# Side-chain swaps in a nanobody against a PqqD family protein

The target, a PqqD family protein from Betaproteobacteria: MKVSIPDSVLSTELHDEGVLLNLETGEYFGLDGVGMEMWKLLRANGDVGAARAALLEQYDVAEDVLAKDLDELIAKLAERKLLVVADE

The starting binder, a 120-residue nanobody: QVQLQESGGGLVQAGGSLRLSCAASGSTSEFDIFGWYRQAPGKEREQVAGIIGEEITFYADSVKGRFTISRDNDTVYLQMNSLKPEDTAVYYCAAFELDGGFYPATGKYWGQGTQVTVSS

Predicted starting complex, target first:
């Protein structure tokens, strides 16, 4: 599964939190530490499988737990037009 | 209760400048994000500028290089230079609260708006 982040989505960090802005909707969203790390990997890799593999190397967590958390974040981001899910 | 009050709007000739102000008062909460939005008649409201914390700024492409957002404590400013007739709109200030985790912005607060009219 591949994802892409529209050019209209800006991200930055304030202290230990991430902030996303959707320029098309004018909406702001907050991310905490794990969410921001997931965001960065999705931005860098567009391939969800590669992002999952990188996260498994960083976190001591069961693969099925991580996959569920990542899929849930992707669904929330897509609902708010902060990323686009694409077929390969 | 959070109250946002815009000021500084008015009538100006094309090429002129205006400085909008927005004072936030009431709530004990500190806001980490302020934004300026505008709405022209018959159009949807759009964000023109935002500031995150004290120094992280961003702008719509239509105003880049002409508008500058800044902040001094609980007052947020929008310096508008090289104004064009298409900048004519009601300008709104907004403030946002952040809370950890992923969520849409809640606790969004809006001012009543200030009219900016740019004549040719």
């Amino acid at each position: 599964m591949k994802v892409s982040i529209p050019d209209s989505v800006l991200s930055t960090e304030l202290h230990d939190e991430g902030v996303l802005l959707n320029l098309e909707t004018g909406e702001y969203f907050g991310l905490d530490g794990v969410g921001m790390e997931m965001w960065k990997l999705l931005r860098a890799n567009g391939d969800v499988g590669a992002a999952r593999a990188a996260l498994l190397e960083q976190y001591d967590v069961a693969e099925d737990v991580l996959a569920k958390d990542l899929d849930e974040l992707i669904a929330k981001l897509a609902e708010r037009k902060l990323l686009v899910v694409a077929d390969e | 209760q959070v109250q946002l009050q815009e000021s500084g709007g008015g009538l100006v000739q094309a090429g002129g400048s205006l400085r909008l102000s927005c004072a936030a008062s009431g709530s004990t909460s500190e806001f980490d994000i302020f934004g300026w939005y505008r709405q022209a008649p018959g159009k949807e409201r759009e964000q023109v500028a935002g500031i995150i914390g004290e120094e992280i700024t961003f702008y719509a492409d239509s105003v880049k290089g002409r508008f500058t957002i800044s902040r001094d404590n609980d007052t947020v400013y929008l310096q508008m230079n090289s104004l064009k007739p298409e900048d004519t709109a009601v300008y709104y200030c907004a403030a946002f609260e952040l809370d950890g985790g992923f969520y849409p912005a809640t606790g969004k607060y809006w001012g009543q708006g200030t009219q900016v009219t740019v004549s040719s």

Every structure and binding verdict here is computed rather than measured. Numbering runs sequentially along each chain, not by an antibody scheme.

The starting nanobody covers a largely hydrophobic face of the target's strands, including L10, L14, V19, L21 and Y28. Target Y28 is surrounded by binder I33, Q47, I52, F58, F96 and A105, while framework Y37 hydrogen-bonds to the backbone of target G26. The CDR3 loop reaches past target F29 toward a helix bearing L73, K76, L77 and R80. Each mutant is made from the best design so far.

## G53->N/F96->A

How is G53->N/F96->A expected to bind relative to the starting design?

Prediction: Likely worse. Binder G53, in CDR2, only grazes target L14, while F96, in CDR3, rests against target Y28. The mutant cannot be placed reliably on the target. Alanine gives up an aromatic contact and asparagine may crowd a tight spot, so either could be responsible.

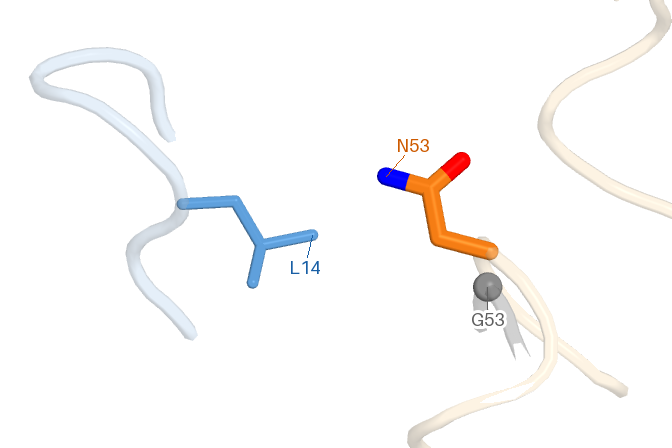
G53->N near target L14, with the old side chain gray, the new one orange and target residues blue. Here and below, any dashes link polar atoms that lie close in one sampled model; the text goes by what most predictions agree on, which may be fewer bonds.

## G101->R/F102->L

Would G101->R/F102->L strengthen the binder's grip?

Prediction: No, binding stays roughly where it was. In CDR3, arginine at 101 skims target G30, L31 and D32, as glycine did. Leucine at 102 keeps the ring's contacts with target F29, L31, L73, K76 and L77, loses R80 and L82, and gains a backbone hydrogen bond with G30. Gain and loss may cancel, and neither swap is kept.

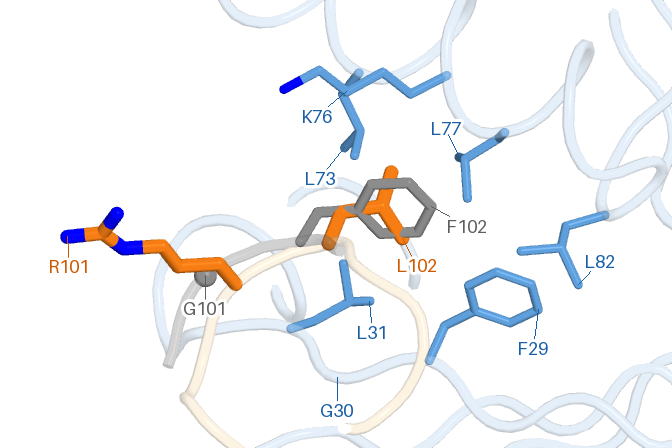
G101->R/F102->L among target F29, G30, L31, L73, K76, L77 and L82.

## G53->Y/P104->V

True or false: would G53->Y/P104->V outperform the best design so far?

Prediction: False, it would underperform. Binder P104, in CDR3, lies against target F29 and R80. Valine changes the loop's backbone preferences, and tyrosine adds a large ring near target L14. No dependable binding arrangement emerges, so the effects cannot be separated.

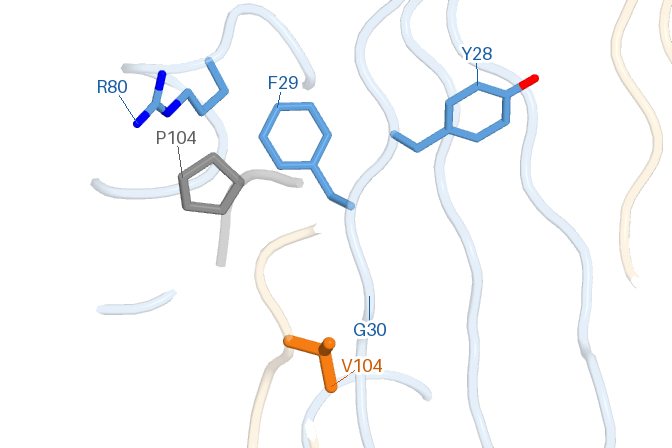
P104->V, laid onto the earlier design's pose, beside target Y28, F29, G30 and R80.

## I33->T/G53->D

Does I33->T/G53->D improve recognition of the target?

Prediction: No, recognition worsens. Binder I33, in CDR1, makes a nonpolar contact with target Y28. Threonine is smaller and more polar, and aspartate puts a charge near target L14. Both seem ill suited to a greasy surface, though the mutant's position is too uncertain to tell.

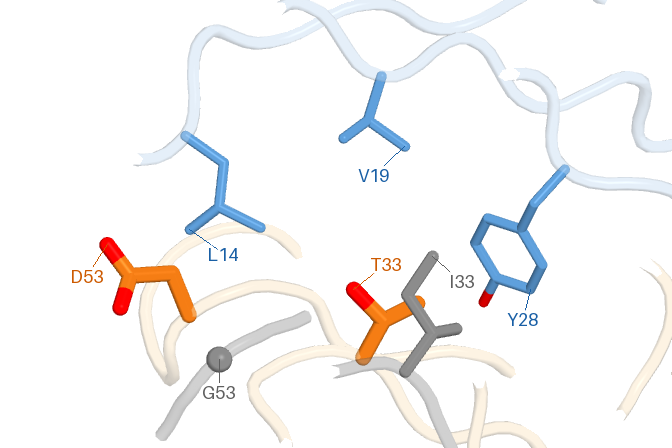
I33->T/G53->D near target L14, V19 and Y28.

## E30->R/Y103->F

What outcome is expected for E30->R/Y103->F?

Prediction: Likely improved binding. Binder Y103, in CDR3, only brushes target F29 and G30, whereas phenylalanine settles against both. Losing the hydroxyl may let the ring sit closer to this nonpolar surface. CDR1 position 30 has no lasting target contact with either side chain, but the charge reversal could still contribute. Both swaps are carried forward.

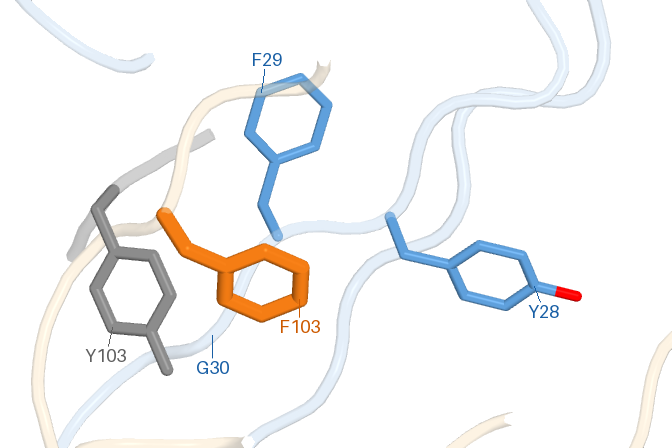
Y103->F beside target Y28, F29 and G30.

## I33->F/F58->P

Would I33->F/F58->P tighten the hold on the target?

Prediction: No, it weakens the grip. Binder I33 meets target Y28, and F58, in CDR2, now covers target L10, L21 and L23. The mutant finds no convincing fit. Proline removes that cover and may distort the binder's strand, while a ring at 33 may be too bulky.

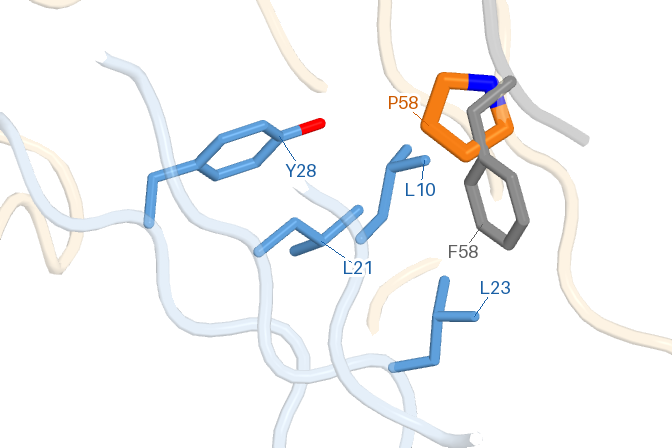
F58->P near target L10, L21, L23 and Y28.

## F58->L/D99->W

True or false: would F58->L/D99->W bind better than the best design so far?

Prediction: False, it would fall short. Leucine at binder 58 retains target L21 and touches Y28, but loses L10 and L23. Tryptophan at CDR3 position 99 hardly reaches target E17, just like the aspartate it replaces. The large ring adds no evident packing, and leucine may suit its spot less well than phenylalanine.

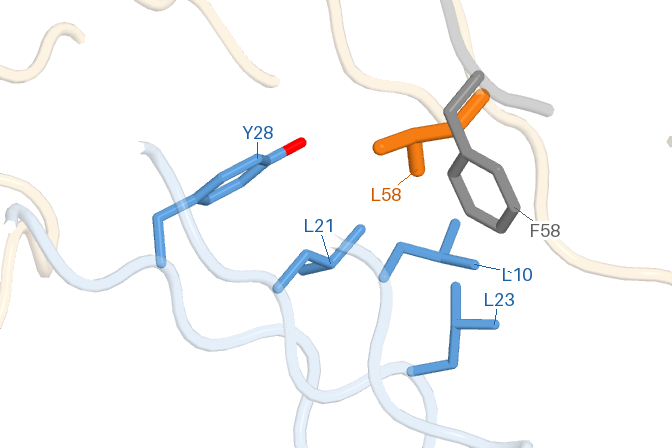
F58->L among target L10, L21, L23 and Y28.

## D32->G

Does D32->G help the binder recognize the target?

Prediction: No, recognition suffers. Binder D32, in CDR1, leans on target L14, and glycine keeps only a trace of that contact. This lone swap suggests that even a charged side chain can supply useful packing, although glycine may also loosen the loop.

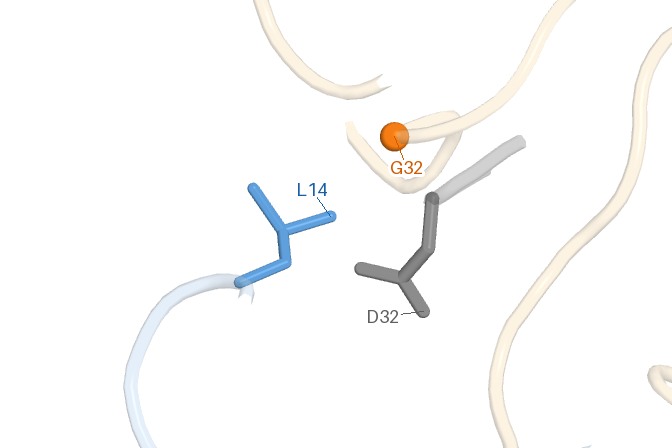
Binder D32->G beside target L14.

## G53->S/G101->R

How should G53->S/G101->R compare with the best design so far?

Prediction: Binding is likely impaired. Both binder glycines lie close to the target, 53 by L14 and 101 by G30, L31 and D32. With them replaced, no trustworthy complex emerges. G101->R appeared earlier in a mutant that tied, so suspicion leans toward 53, where even serine may not fit.

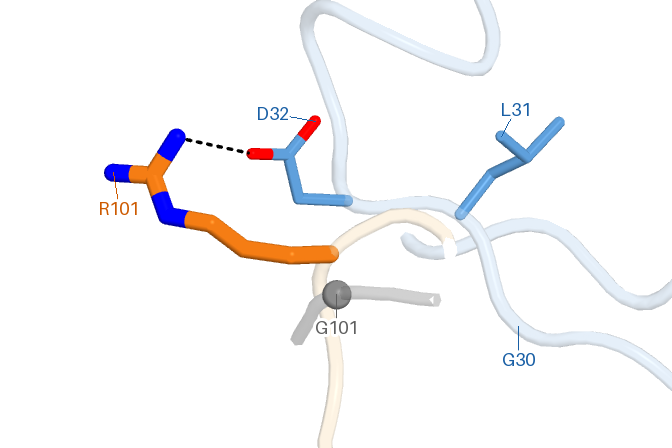
G101->R near target G30, L31 and D32.

## L98->T

Would L98->T give a firmer grip?

Prediction: No, the grip weakens. Binder L98, in CDR3, nestles against target E17 and V19. Threonine alone is enough to leave the binding position unresolved, probably because a short, polar side chain cannot cover V19 as leucine does.

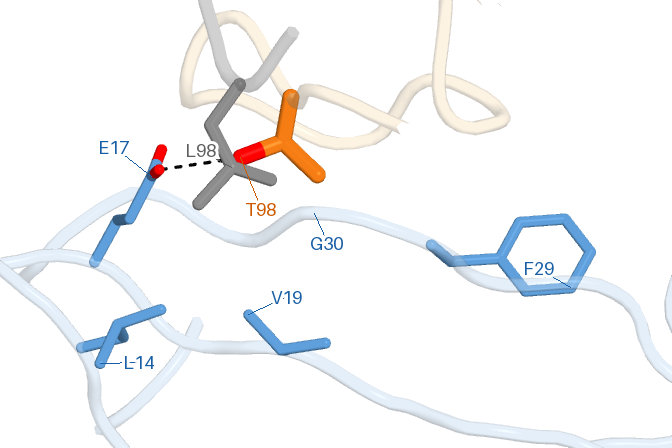
L98->T near target L14, E17, V19, F29 and G30.

## G101->P/F103->L

True or false: would G101->P/F103->L beat the best design so far?

Prediction: False, it would do worse. Proline at binder 101 makes fuller contact with target L31 and D32 than glycine did. Leucine at 103 forms a backbone hydrogen bond with target G30 but gives up the ring's packing against F29 and G30, and binder L98 loses target E17. The lost packing or a stiffened loop may outweigh the gains.

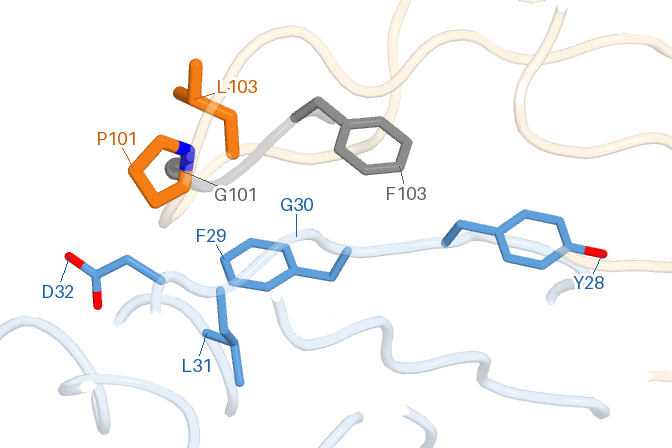
G101->P/F103->L beside target Y28, F29, G30, L31 and D32.

## I33->T/F102->L

Does I33->T/F102->L confer better recognition?

Prediction: No, recognition declines. The swaps shrink binder I33, against target Y28, and F102, now against target L31, L73 and K76. The mutant has no reliable placement. Since F102->L featured in a tie and both I33->T mutants lose their footing, threonine is the likelier cause, though it is never tested alone.

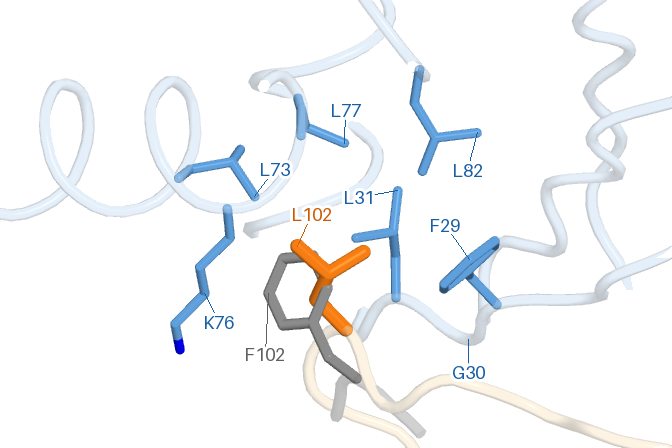
F102->L near target F29, G30, L31, L73, K76, L77 and L82.

## F58->H/P104->S

What is the expected effect of F58->H/P104->S on binding?

Prediction: Likely a large improvement. Histidine at binder 58 keeps target L21, gives up L10 and L23, and both touches and hydrogen-bonds to Y28, while binder Q47 stops packing against that tyrosine. P104 had drifted to the fringe of target F29 and R80; serine instead forms a backbone hydrogen bond with target G30. Binder F102 gains a backbone bond with target D32 and contacts with D32 and V34.

Unlike proline, serine has a backbone NH to donate, which may let CDR3 realign along the target's strand. Histidine offers a ring with polar atoms suited to a tyrosine hydroxyl. Neither swap is isolated, and both are carried forward.

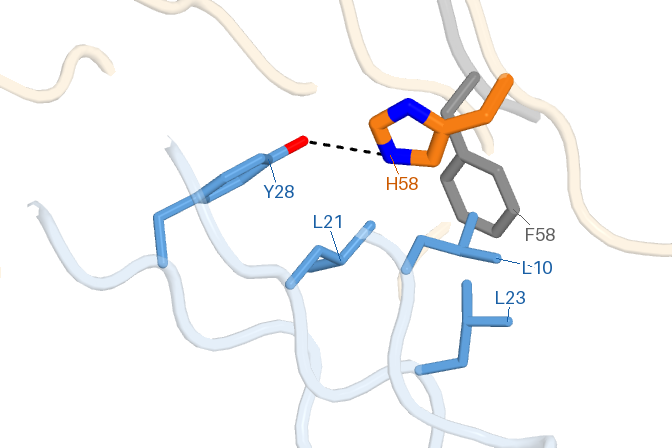
F58->H among target L10, L21, L23 and Y28.

## T106->P

Would T106->P strengthen the binder's hold?

Prediction: Yes, it strengthens binding. Binder T106, in CDR3, hydrogen-bonds to the backbone of target Y28 and touches Y28 and F29. Proline keeps only the Y28 packing, and a salt bridge between binder K108 and target E27 also disappears. The contacts do not explain the gain; proline may hold the loop in its bound shape. The swap is kept.

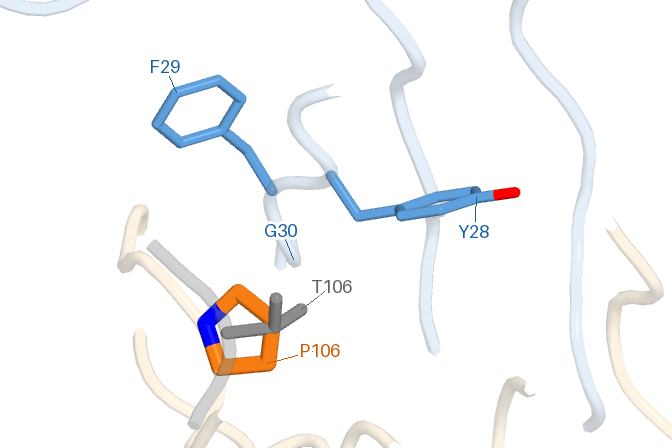
T106->P beside target Y28, F29 and G30.

## I33->P/S104->A

True or false: would I33->P/S104->A surpass the best design so far?

Prediction: False, it would trail. Binder I33 now spans target V19 and Y28, but proline reaches only Y28. Alanine at 104 preserves the backbone bond with target G30. Lost cover over V19 is the visible cost, although serine's hydroxyl may matter too.

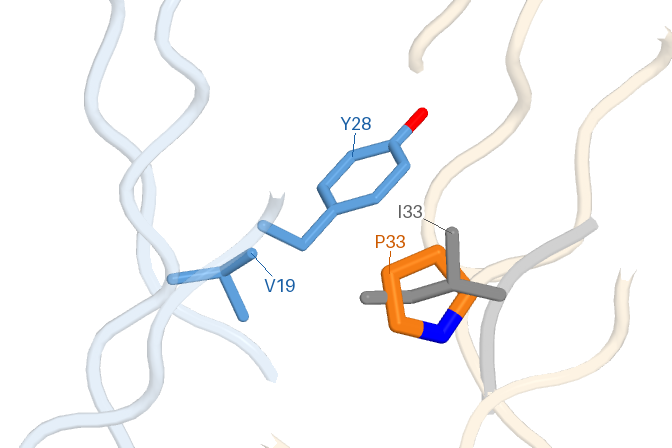
I33->P beside target V19 and Y28.

## F103->M

Does F103->M enhance recognition of the target?

Prediction: No, recognition worsens. Binder F103 now fills the pocket that F102 held at the start, formed by target F29, L31, L73, K76, L77, R80 and L82. Methionine adds E72 but loses L31, L77, R80 and L82. Binder F102 also loses target L73, and binder A105 loses F29. A flexible chain apparently fills this pocket less well than a flat ring.

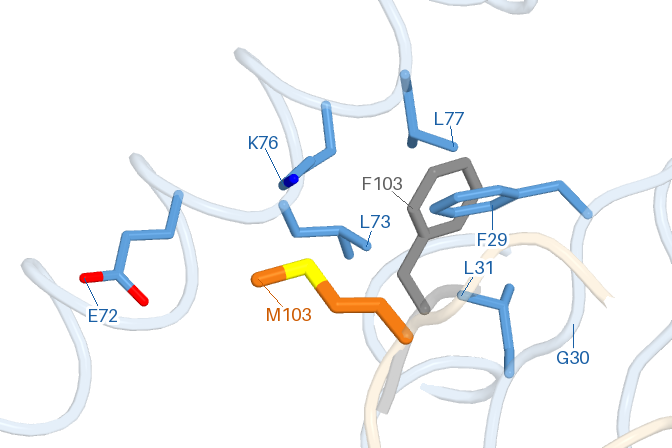
F103->M among target F29, G30, L31, E72, L73, K76 and L77.

## D32->R/F102->L

How is D32->R/F102->L expected to fare?

Prediction: Likely weaker binding. Arginine at binder 32 still contacts target L14. Leucine at 102 keeps target V34, G35 and backbone bonding with target D32, but loses the ring's packing against D32, M38 and L73. Binder I52, I56 and L98 lose target L14, T12 and V19 respectively. The K108 salt bridge to target E27 returns, yet seemingly cannot offset the lost packing.

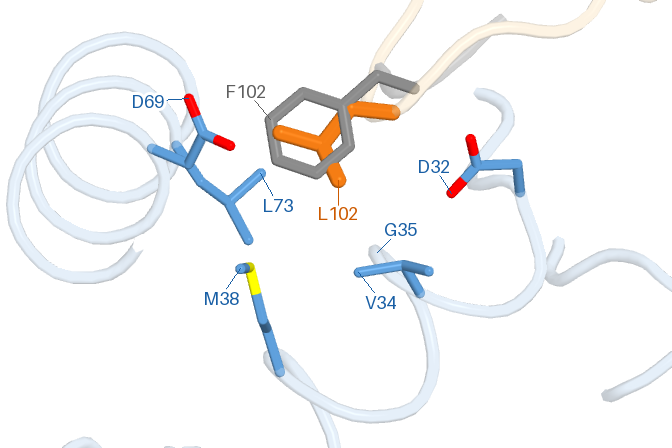
F102->L among target D32, V34, G35, M38, D69 and L73.

## The resulting design

The best design overall carries E30->R/F58->H/Y103->F/P104->S/T106->P. It is predicted to bind far better than the start, with a confidently modelled interface.

Its sequence: QVQLQESGGGLVQAGGSLRLSCAASGSTSRFDIFGWYRQAPGKEREQVAGIIGEEITHYADSVKGRFTISRDNDTVYLQMNSLKPEDTAVYYCAAFELDGGFFSAPGKYWGQGTQVTVSS

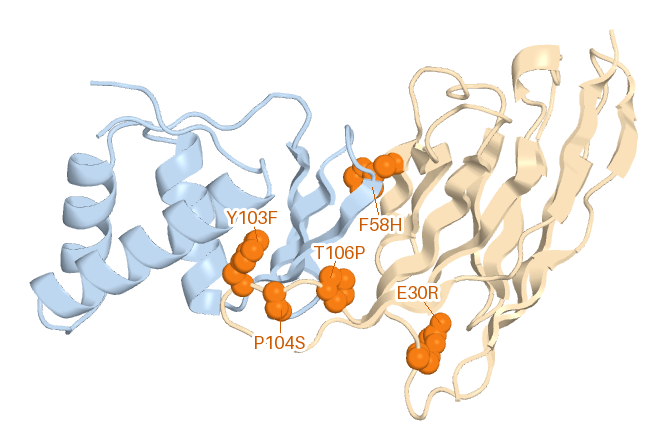
The final complex, with the target pale blue, the binder pale orange and side chains that differ from the start as orange spheres.

## What this target wants from a binder

The predictions favor a CDR3 that pairs with the target's backbone, through binder 101 and 102 at target D32 and binder 104 at target G30. They favor phenylalanine at 103, in the pocket between target F29 and the L73–R80 helix, and at 102, by target V34, G35 and M38. Serine suits 104, and proline suits 106.

On the strands, they favor nonpolar cover for target V19 and Y28 from binder I33, I52, F96 and L98, with binder D32 against target L14. Histidine at 58 sits against target L10 and L21 in the final model, while framework Y37 and Q47 hydrogen-bond to target G26 and Y28.

The swaps to avoid most clearly are D32->G, L98->T and F103->M, each unfavorable alone. Every mutant replacing binder G53 or I33 also fares worse, though always with a second swap present. Overall, the predictions favor filled hydrophobic pockets and a well-aligned loop over simply adding hydrogen bonds or salt bridges.